Client: I have a starting antibody and a target to improve it against. What is the target, and where on it does the antibody sit? The two sequences are here.
Target sequence: MLVKGFNHLTINVKNLDKSLDFYTQILGLMIRHKGNKDPYLEWGTAWICLVEQENYSENIERKLGFDHIAFYIEEEYFMDAVKVLQENEVHIVRGPIQRGLGWTINFLDPDGIQLELHTSNLEERMKIWK
Starting design, HC then LC: VH: QVQLVQSGAEVKKPGESVKVSCKASGYSIALGFIHWVRQAPGQGLEWMGWINASYDETQYNEKFKGRVTITADKSTSTAYMELSSLRSEDTAVYYCARQAGRRDYWGQGTTVTVSS VL: DIQMTQSPSSLSASVGDRVTITCKASQNEFGPLAWYQQKPGKAPKLLISSASTLQSGVPSRFSGSGSGTDFTLTISSLQPEDFATYFCQQRDEYTSTFGQGTKVEIK

Predicted structure:
Amino acid sequence: MLVKGFNHLTINVKNLDKSLDFYTQILGLMIRHKGNKDPYLEWGTAWICLVEQENYSENIERKLGFDHIAFYIEEEYFMDAVKVLQENEVHIVRGPIQRGLGWTINFLDPDGIQLELHTSNLEERMKIWK
Amino acid sequence: QVQLVQSGAEVKKPGESVKVSCKASGYSIALGFIHWVRQAPGQGLEWMGWINASYDETQYNEKFKGRVTITADKSTSTAYMELSSLRSEDTAVYYCARQAGRRDYWGQGTTVTVSS
Amino acid sequence: DIQMTQSPSSLSASVGDRVTITCKASQNEFGPLAWYQQKPGKAPKLLISSASTLQSGVPSRFSGSGSGTDFTLTISSLQPEDFATYFCQQRDEYTSTFGQGTKVEIK
């Protein structure tokens, strides 16, 4: 199969207004399409869809399946992003912490979806991995 | 201890332009949106536009029909709002604001007086 | 363009009164709805985000409710420091619109 890369992520959210406040106002994502309760957001080059699902079970347990997704951030903005997360009382899972040549921070969205900001990439990490 | 500090008061004549600065300290303006809001004496709040410096994108209130230009300099963490072809009804206090979810940061306001 | 209409435009109340201010959007838009308090000569202060989320440090006597086109700010027991002008705001990244304001005055 000829796959050209990651296309988009869809996140089920309980309350779209609260999630839009988190993703756009706190994290600074751009809305590219509003839709009917299914907006398309952009974070750098990443395409993220939110879908409101009021009756879905909350993500409060660690289960087999999806754990987290990481996004690239330039190192020069990393500590400013950490400050934004802290000032908005975002639930920090771990970090800021150094991982090889890069820095990471892991945090939760309003529905318990774990996100990560990472200053490095796979190629750089493999250069120093043992 | 995020702060937005705006440039000082200005007195202008009709037809001139004004450029108000908004310097952010305690964080980079490259993260998220800076809004510009004005308030004429005794009046309500009027949204003028925003800039997202990460994308170098702006959105303006149609009321100003190309008279407003919002820019940012990421290296100095400073946003600017320029309003051209000033009229007496543009006399107002101009605010910049960082709206960041549970935290809002507002500049102290810049009084612009337009008089003949 | 979305328009935000507040009711009432002004009201008089006594300390201890329950105060209700409404905000109606001209269209059903999904986007964060905020409430602000403004005192003379000061920048607006955020009270409520996302229609019902109380800002840190804001007293619990303030509450917000509503969805779609109809939103309400309630002050359960008015205090002397609450005499101010209140604004709603639609905080959509494409556009942003404030209501015209509601002035709460001492009776």

Consultant: The target is a VOC family protein from Paenibacillus, possibly one domain of it; this family shares a fold found in many metal-dependent enzymes. Everything here, structures and outcomes alike, is computed, and no binding has been measured. Residues marked HC or LC belong to the binder, unmarked ones to the target, and numbering simply runs along each chain.

The modelled site joins a helix (L16 to Q25), the strand after it (M30 to R32), a loop around K34 and P39, and a second helix reaching N88 and E89. It mixes greasy patches with charge. In the starting model, HC F33, W50 and Y55 rest on M30, the HC CDR3 reaches N88 and E89, and the LC contacts the first helix and K34.

Client: The first mutant pairs HC Y55->G in CDR-H2 with LC S50->Y in CDR-L2. How does it do?

Consultant: It is strongly disfavored by the calculation, so the starting design remains the best design so far. HC Y55 had covered M30 and hydrogen-bonded to the backbone of E42 and G44, while LC S50 sat against K18. The mutant has no pose reliable enough to read new contacts from. Glycine has no side chain to replace the tyrosine's contacts, which may contribute, but the two mutations can't be separated.

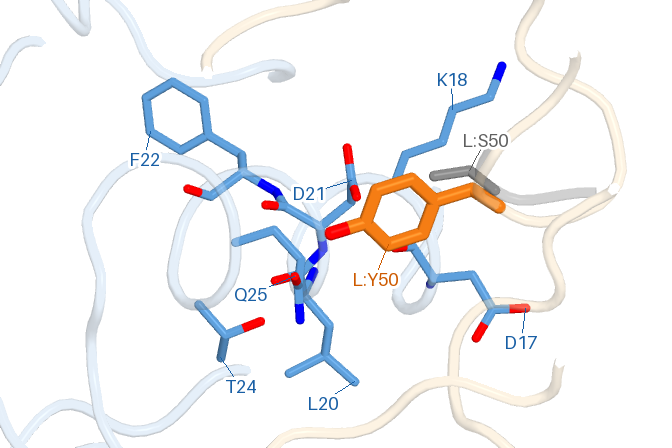
LC S50->Y laid onto the earlier design's pose, with the old side chain in gray, the new one in orange and target residues including K18 and D21 in blue. These views use one predicted model apiece and draw its polar contacts as dashes; the discussion ignores those that don't recur across predictions.

Client: Next is a single mutation in CDR-H3, HC R102->K. What happens?

Consultant: This mutant comes out ahead in the prediction and becomes the best design so far. HC R102 had a salt bridge with E89 and a backbone hydrogen bond to N88. HC K102 keeps the backbone bond and rests against N88, but the salt bridge goes. Elsewhere, LC S56 gains a hydrogen bond to E89 and LC Y94 loses one to the backbone of I31. Lysine keeps the positive charge near an acidic residue, yet the contacts alone don't explain the gain.

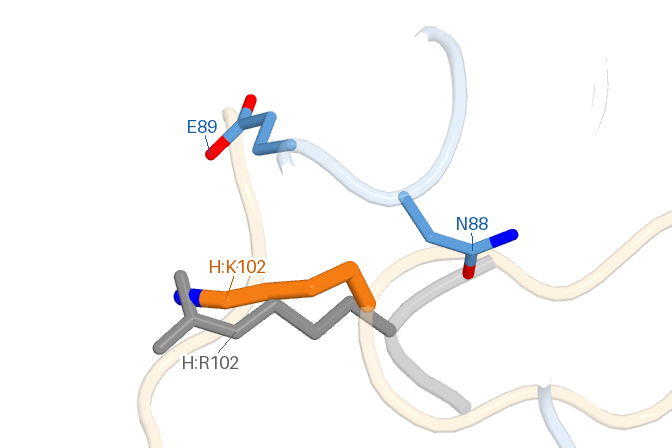
HC R102->K beside target residues N88 and E89.

Client: And HC L31->Y in CDR-H1, together with LC S49->A in the framework?

Consultant: The calculation disfavors the pair, and it is not kept. HC L31 had nestled against Y77, D80 and A81; HC Y31 touches V84 instead. LC S49 had only a marginal contact with D21, and alanine has none that lasts. New contacts do appear, including a salt bridge from HC K102 to D21, but HC N52 loses its contacts with G28 and M30. One inference is that a bulkier, more polar side chain suits this patch less well than leucine, though the mutations were made together.

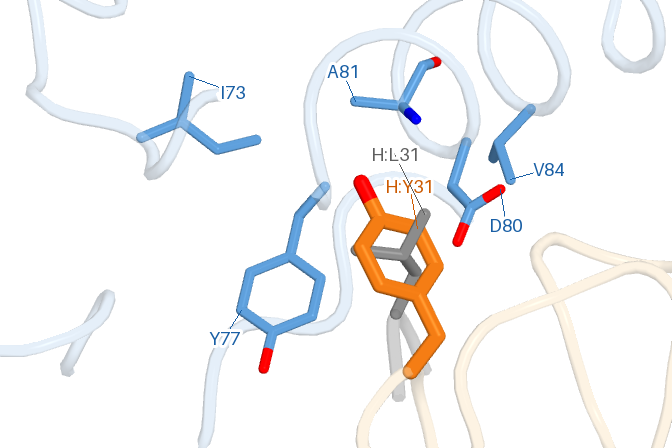
HC L31->Y near target residues Y77, D80, A81 and V84.

Client: What about two mutations in CDR-L1, LC F30->M and LC P32->A?

Consultant: Together they come out behind in the prediction, leaving the best design so far unchanged. LC F30 had spread over L16, L20, P39 and the lysines K34 and K37, with a backbone hydrogen bond to K34. Methionine keeps most of that contact but loses K37 and the backbone bond. LC P32 had touched L20 and D21, and alanine reaches only D21. The smaller alanine probably covers less of the greasy surface, but neither mutation can be blamed alone.

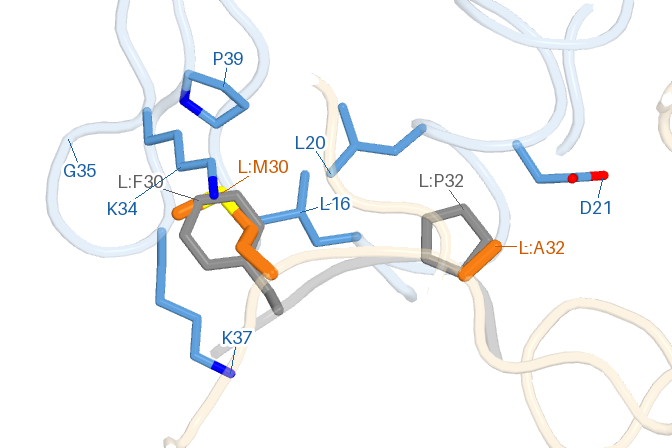
LC F30->M and LC P32->A near target residues L16, L20, D21, K34 and P39.

Client: Then HC N52->H in CDR-H2 with HC Q99->Y in CDR-H3?

Consultant: That mutant is favored by the calculation, and both mutations are carried forward. The contacts explain little. HC H52 does what HC N52 did, hydrogen-bonding to the backbone of G28 and resting on M30, and position 99 makes only a slight contact with Q25 before and after. Away from the mutations, LC S50 gains a hydrogen bond to D21 while HC R103 loses its backbone bond to N88. Which mutation helps remains open.

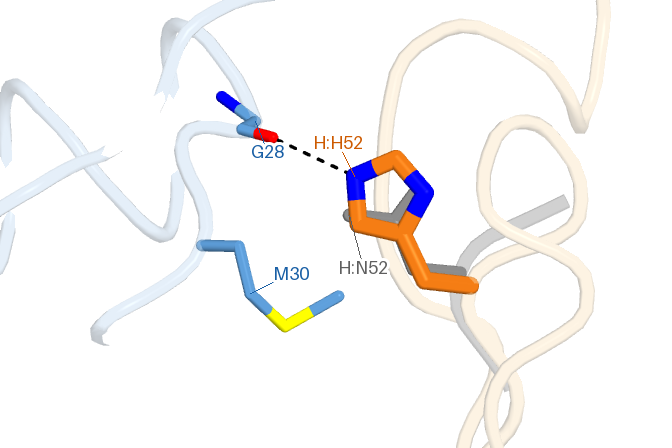
HC N52->H beside target residues G28 and M30.

Client: Now HC R98->L in CDR-H3, along with LC E29->P in CDR-L1. What does the prediction say?

Consultant: It puts this mutant far behind, and neither mutation is kept. HC R98 had hydrogen-bonded to the backbone of I26, and LC E29 had formed a salt bridge with K34. No trustworthy pose comes back for the mutant, so its contacts can't be described. Neither leucine nor proline has a charged side chain to replace what was there, a likely factor, though the two losses are tangled together.

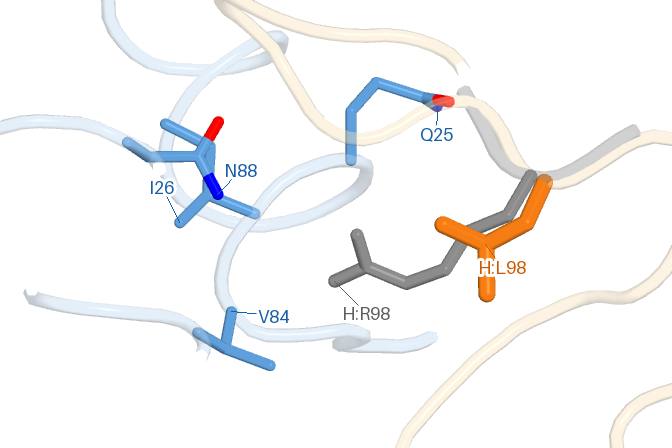
HC R98->L near target residues Q25, I26, V84 and N88.

Client: The next mutant changes two neighbors in CDR-L3, LC E93->Q and LC Y94->D. How does it fare?

Consultant: It comes out ahead in the prediction and is the new best design so far. LC E93 had hydrogen-bonded to T24 and Q25 and leaned on T24 and I31. LC Q93 shifts to M30 and I31, with a hydrogen bond to the backbone of I31. LC Y94 had rested on I31 and K34; LC D94 makes a salt bridge with K34. An acid facing a lysine is a plausible source of the gain, but the mutations came as a pair. The model also loses hydrogen bonds from LC G31 to D17 and from LC S50 to D21.

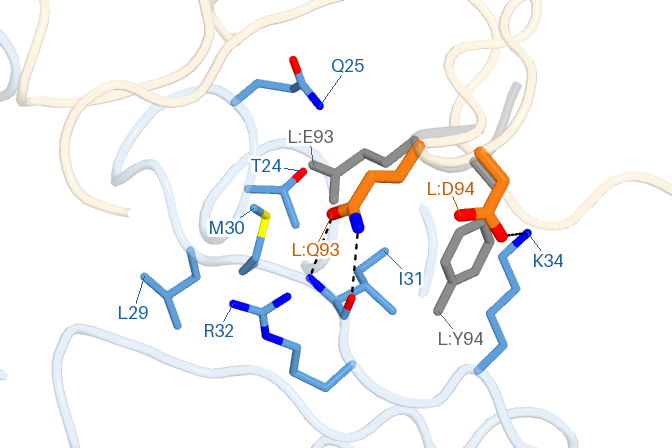
LC E93->Q and LC Y94->D near target residues T24, Q25, M30, I31 and K34.

Client: And two adjacent mutations in CDR-H3, HC A100->G and HC G101->V?

Consultant: The calculation favors this pair too, so both stay. Position 100 has only faint contacts either way. Position 101 changes more: glycine had grazed the target, whereas HC V101 rests on D21 and I26 and makes a backbone hydrogen bond to N88. HC R98 also gains a hydrogen bond to the backbone of Q25, and LC S50 a backbone one to D21. Valine's greasy side chain against I26 may help, although HC G100 arrived with it.

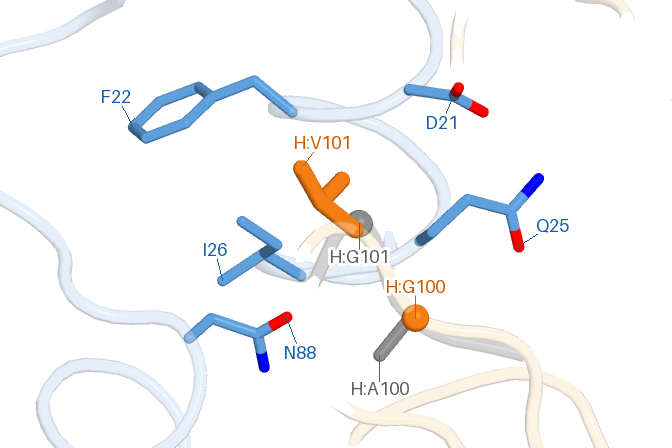
HC G101->V and HC A100->G near target residues D21, Q25, I26 and N88.

Client: Back in CDR-L1, what do LC F30->S and LC G31->H do?

Consultant: They leave the prediction about level, and the best design so far stands. LC F30 had covered L20, K34 and P39. LC S30 gives that up for a hydrogen bond to D17, and LC H31 adds a backbone hydrogen bond to the same residue. New polar contacts may offset the lost greasy ones, so the phenylalanine doesn't look indispensable here.

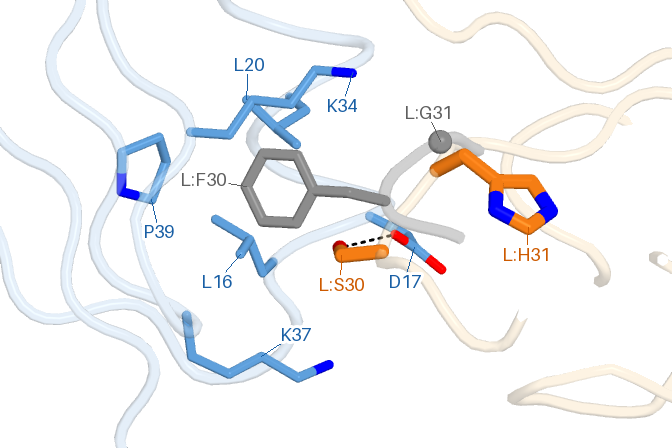
LC F30->S and LC G31->H near target residues D17, L20, K34 and P39.

Client: How about HC Y99->W in CDR-H3 with LC D94->E in CDR-L3?

Consultant: There is no real difference in the calculation, and neither mutation is adopted. HC Y99 had rested on Q25, which tryptophan only grazes. LC D94 had its salt bridge with K34, while LC E94 finds no lasting partner. The longer acid keeps the charge but not the contact, and HC V2 gains one with K83. The contacts don't show why the result holds level.

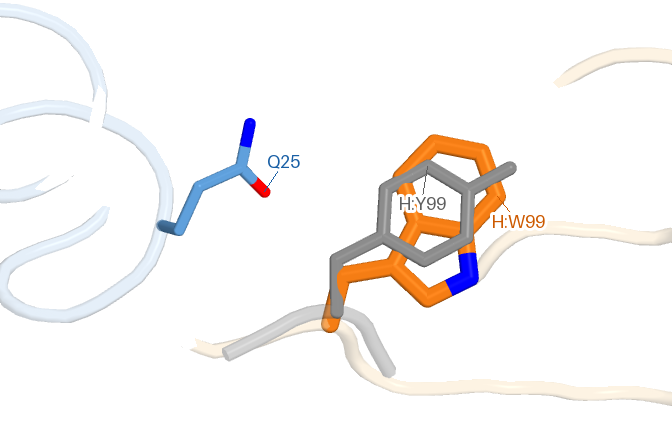
HC Y99->W beside target residue Q25.

Client: The next mutant combines HC H52->W in CDR-H2 with LC S50->Y in CDR-L2. Where does it land?

Consultant: Far behind in the prediction, so it is dropped. HC W52 keeps the contacts of HC H52 and adds E42, and LC Y50 touches N15, D17, K18 and D21, more than LC S50 did. But HC Y55 loses M30 and its hydrogen bond to the backbone of E42. Two large aromatic side chains may crowd out existing contacts; which one matters more is unresolved.

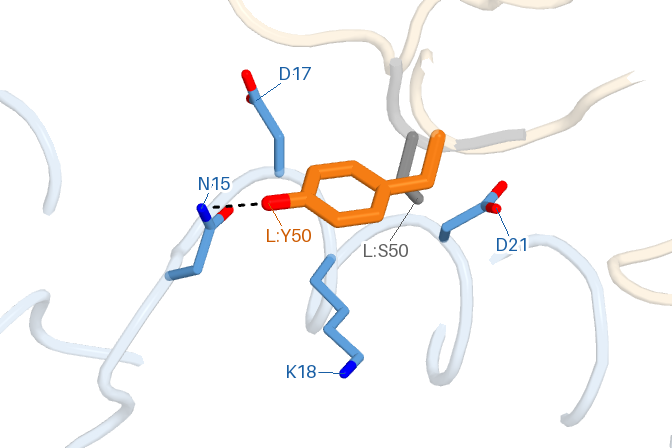
LC S50->Y near target residues N15, D17, K18 and D21.

Client: Then LC S50->K, on its own?

Consultant: This single mutation is heavily disfavored by the calculation, and here the result belongs to position 50 alone. LC S50 had rested on K18 and hydrogen-bonded to D21 through both backbone and side chain. LC K50 still touches K18 and D21, but both hydrogen bonds go, as does the salt bridge between LC R91 and D21. A long, positively charged side chain probably suits a spot beside K18 less well than a small, neutral one.

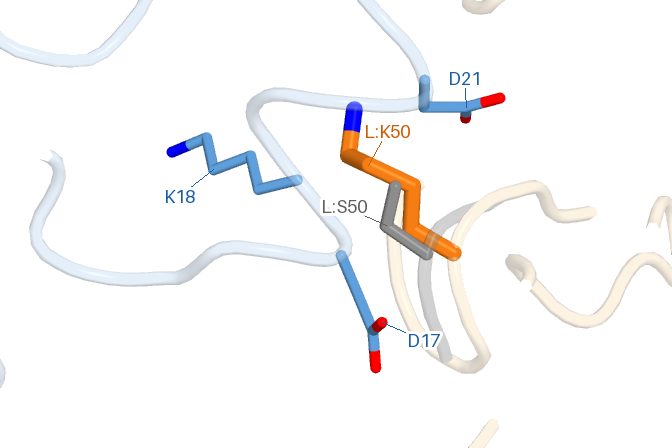
LC S50->K near target residues D17, K18 and D21.

Client: What about LC S52->G and LC S56->K, both in CDR-L2?

Consultant: The mutant comes out neither ahead nor behind in the prediction, so the best design so far is kept. LC S52 had only brushed K18, and glycine makes no lasting contact. LC S56 had hydrogen-bonded to E89; LC K56 rests against it instead. Lysine's charge suits an acidic neighbor, which may be why little is lost.

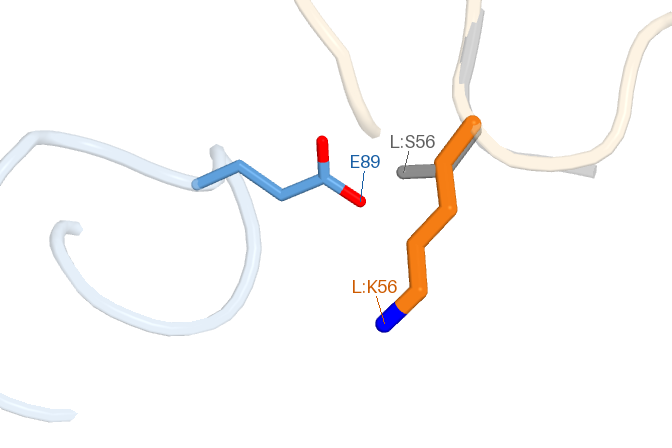
LC S56->K beside target residue E89.

Client: And HC L31->I in CDR-H1 with HC Y99->F in CDR-H3?

Consultant: The calculation rates it about equal, and it doesn't replace the best design so far. HC I31 rests on Y77 and D80 just as HC L31 did, which fits two greasy side chains of similar size. HC F99 makes a slighter contact with Q25 than HC Y99 had, and HC Y27 moves from V84 to D80.

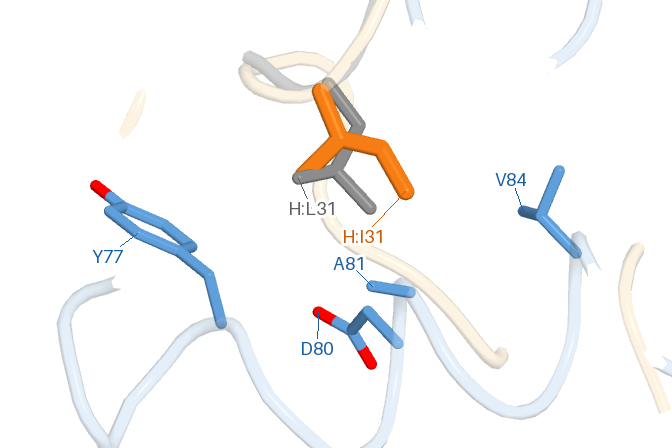
HC L31->I near target residues Y77, D80, A81 and V84.

Client: Which design stands at the end?

Consultant: The one that gained HC A100->G and HC G101->V. It also carries HC N52->H, HC Q99->Y, HC R102->K, LC E93->Q and LC Y94->D, and it comes out far ahead of the starting design in the prediction.
Final design, HC then LC: VH: QVQLVQSGAEVKKPGESVKVSCKASGYSIALGFIHWVRQAPGQGLEWMGWIHASYDETQYNEKFKGRVTITADKSTSTAYMELSSLRSEDTAVYYCARYGVKRDYWGQGTTVTVSS VL: DIQMTQSPSSLSASVGDRVTITCKASQNEFGPLAWYQQKPGKAPKLLISSASTLQSGVPSRFSGSGSGTDFTLTISSLQPEDFATYFCQQRDQDTSTFGQGTKVEIK

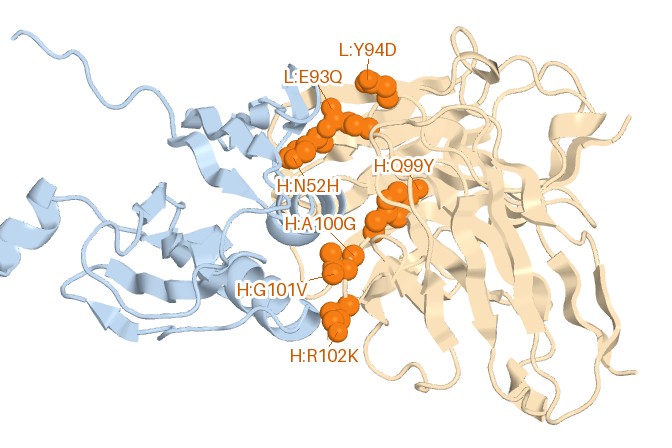
The whole final complex, with the target in pale blue, the binder in pale orange and the side chains that differ from the start as orange spheres.

Client: So what does this target want from a binder?

Consultant: The predictions favor a small, polar residue at LC 50, beside K18 and D21. Lysine there is heavily disfavored alone, and tyrosine fell far behind in both of its pairings. They also favor lysine over arginine at HC 102, near N88 and E89, a result that mutation earned by itself.

Other lessons are less certain because mutations came together. At HC 31, against Y77 and D80, leucine and isoleucine look interchangeable, while tyrosine fell behind in its pairing. Around M30, keeping HC Y55 and a modest side chain such as histidine at HC 52 looks prudent. Valine at HC 101 adds contact with I26, and HC R98 is worth keeping for its hydrogen bonds to the backbone of the first helix.

Acids suit K34: LC D92 and LC D94 both pair with it in the final model, though losing the LC D94 contact cost nothing visible. Some positions look tolerant. HC 99 accepts tyrosine, tryptophan or phenylalanine, LC 56 accepts serine or lysine, and LC 30 accepts serine when histidine is beside it. What to avoid is bulk or positive charge next to K18, and giving up several anchoring contacts at once.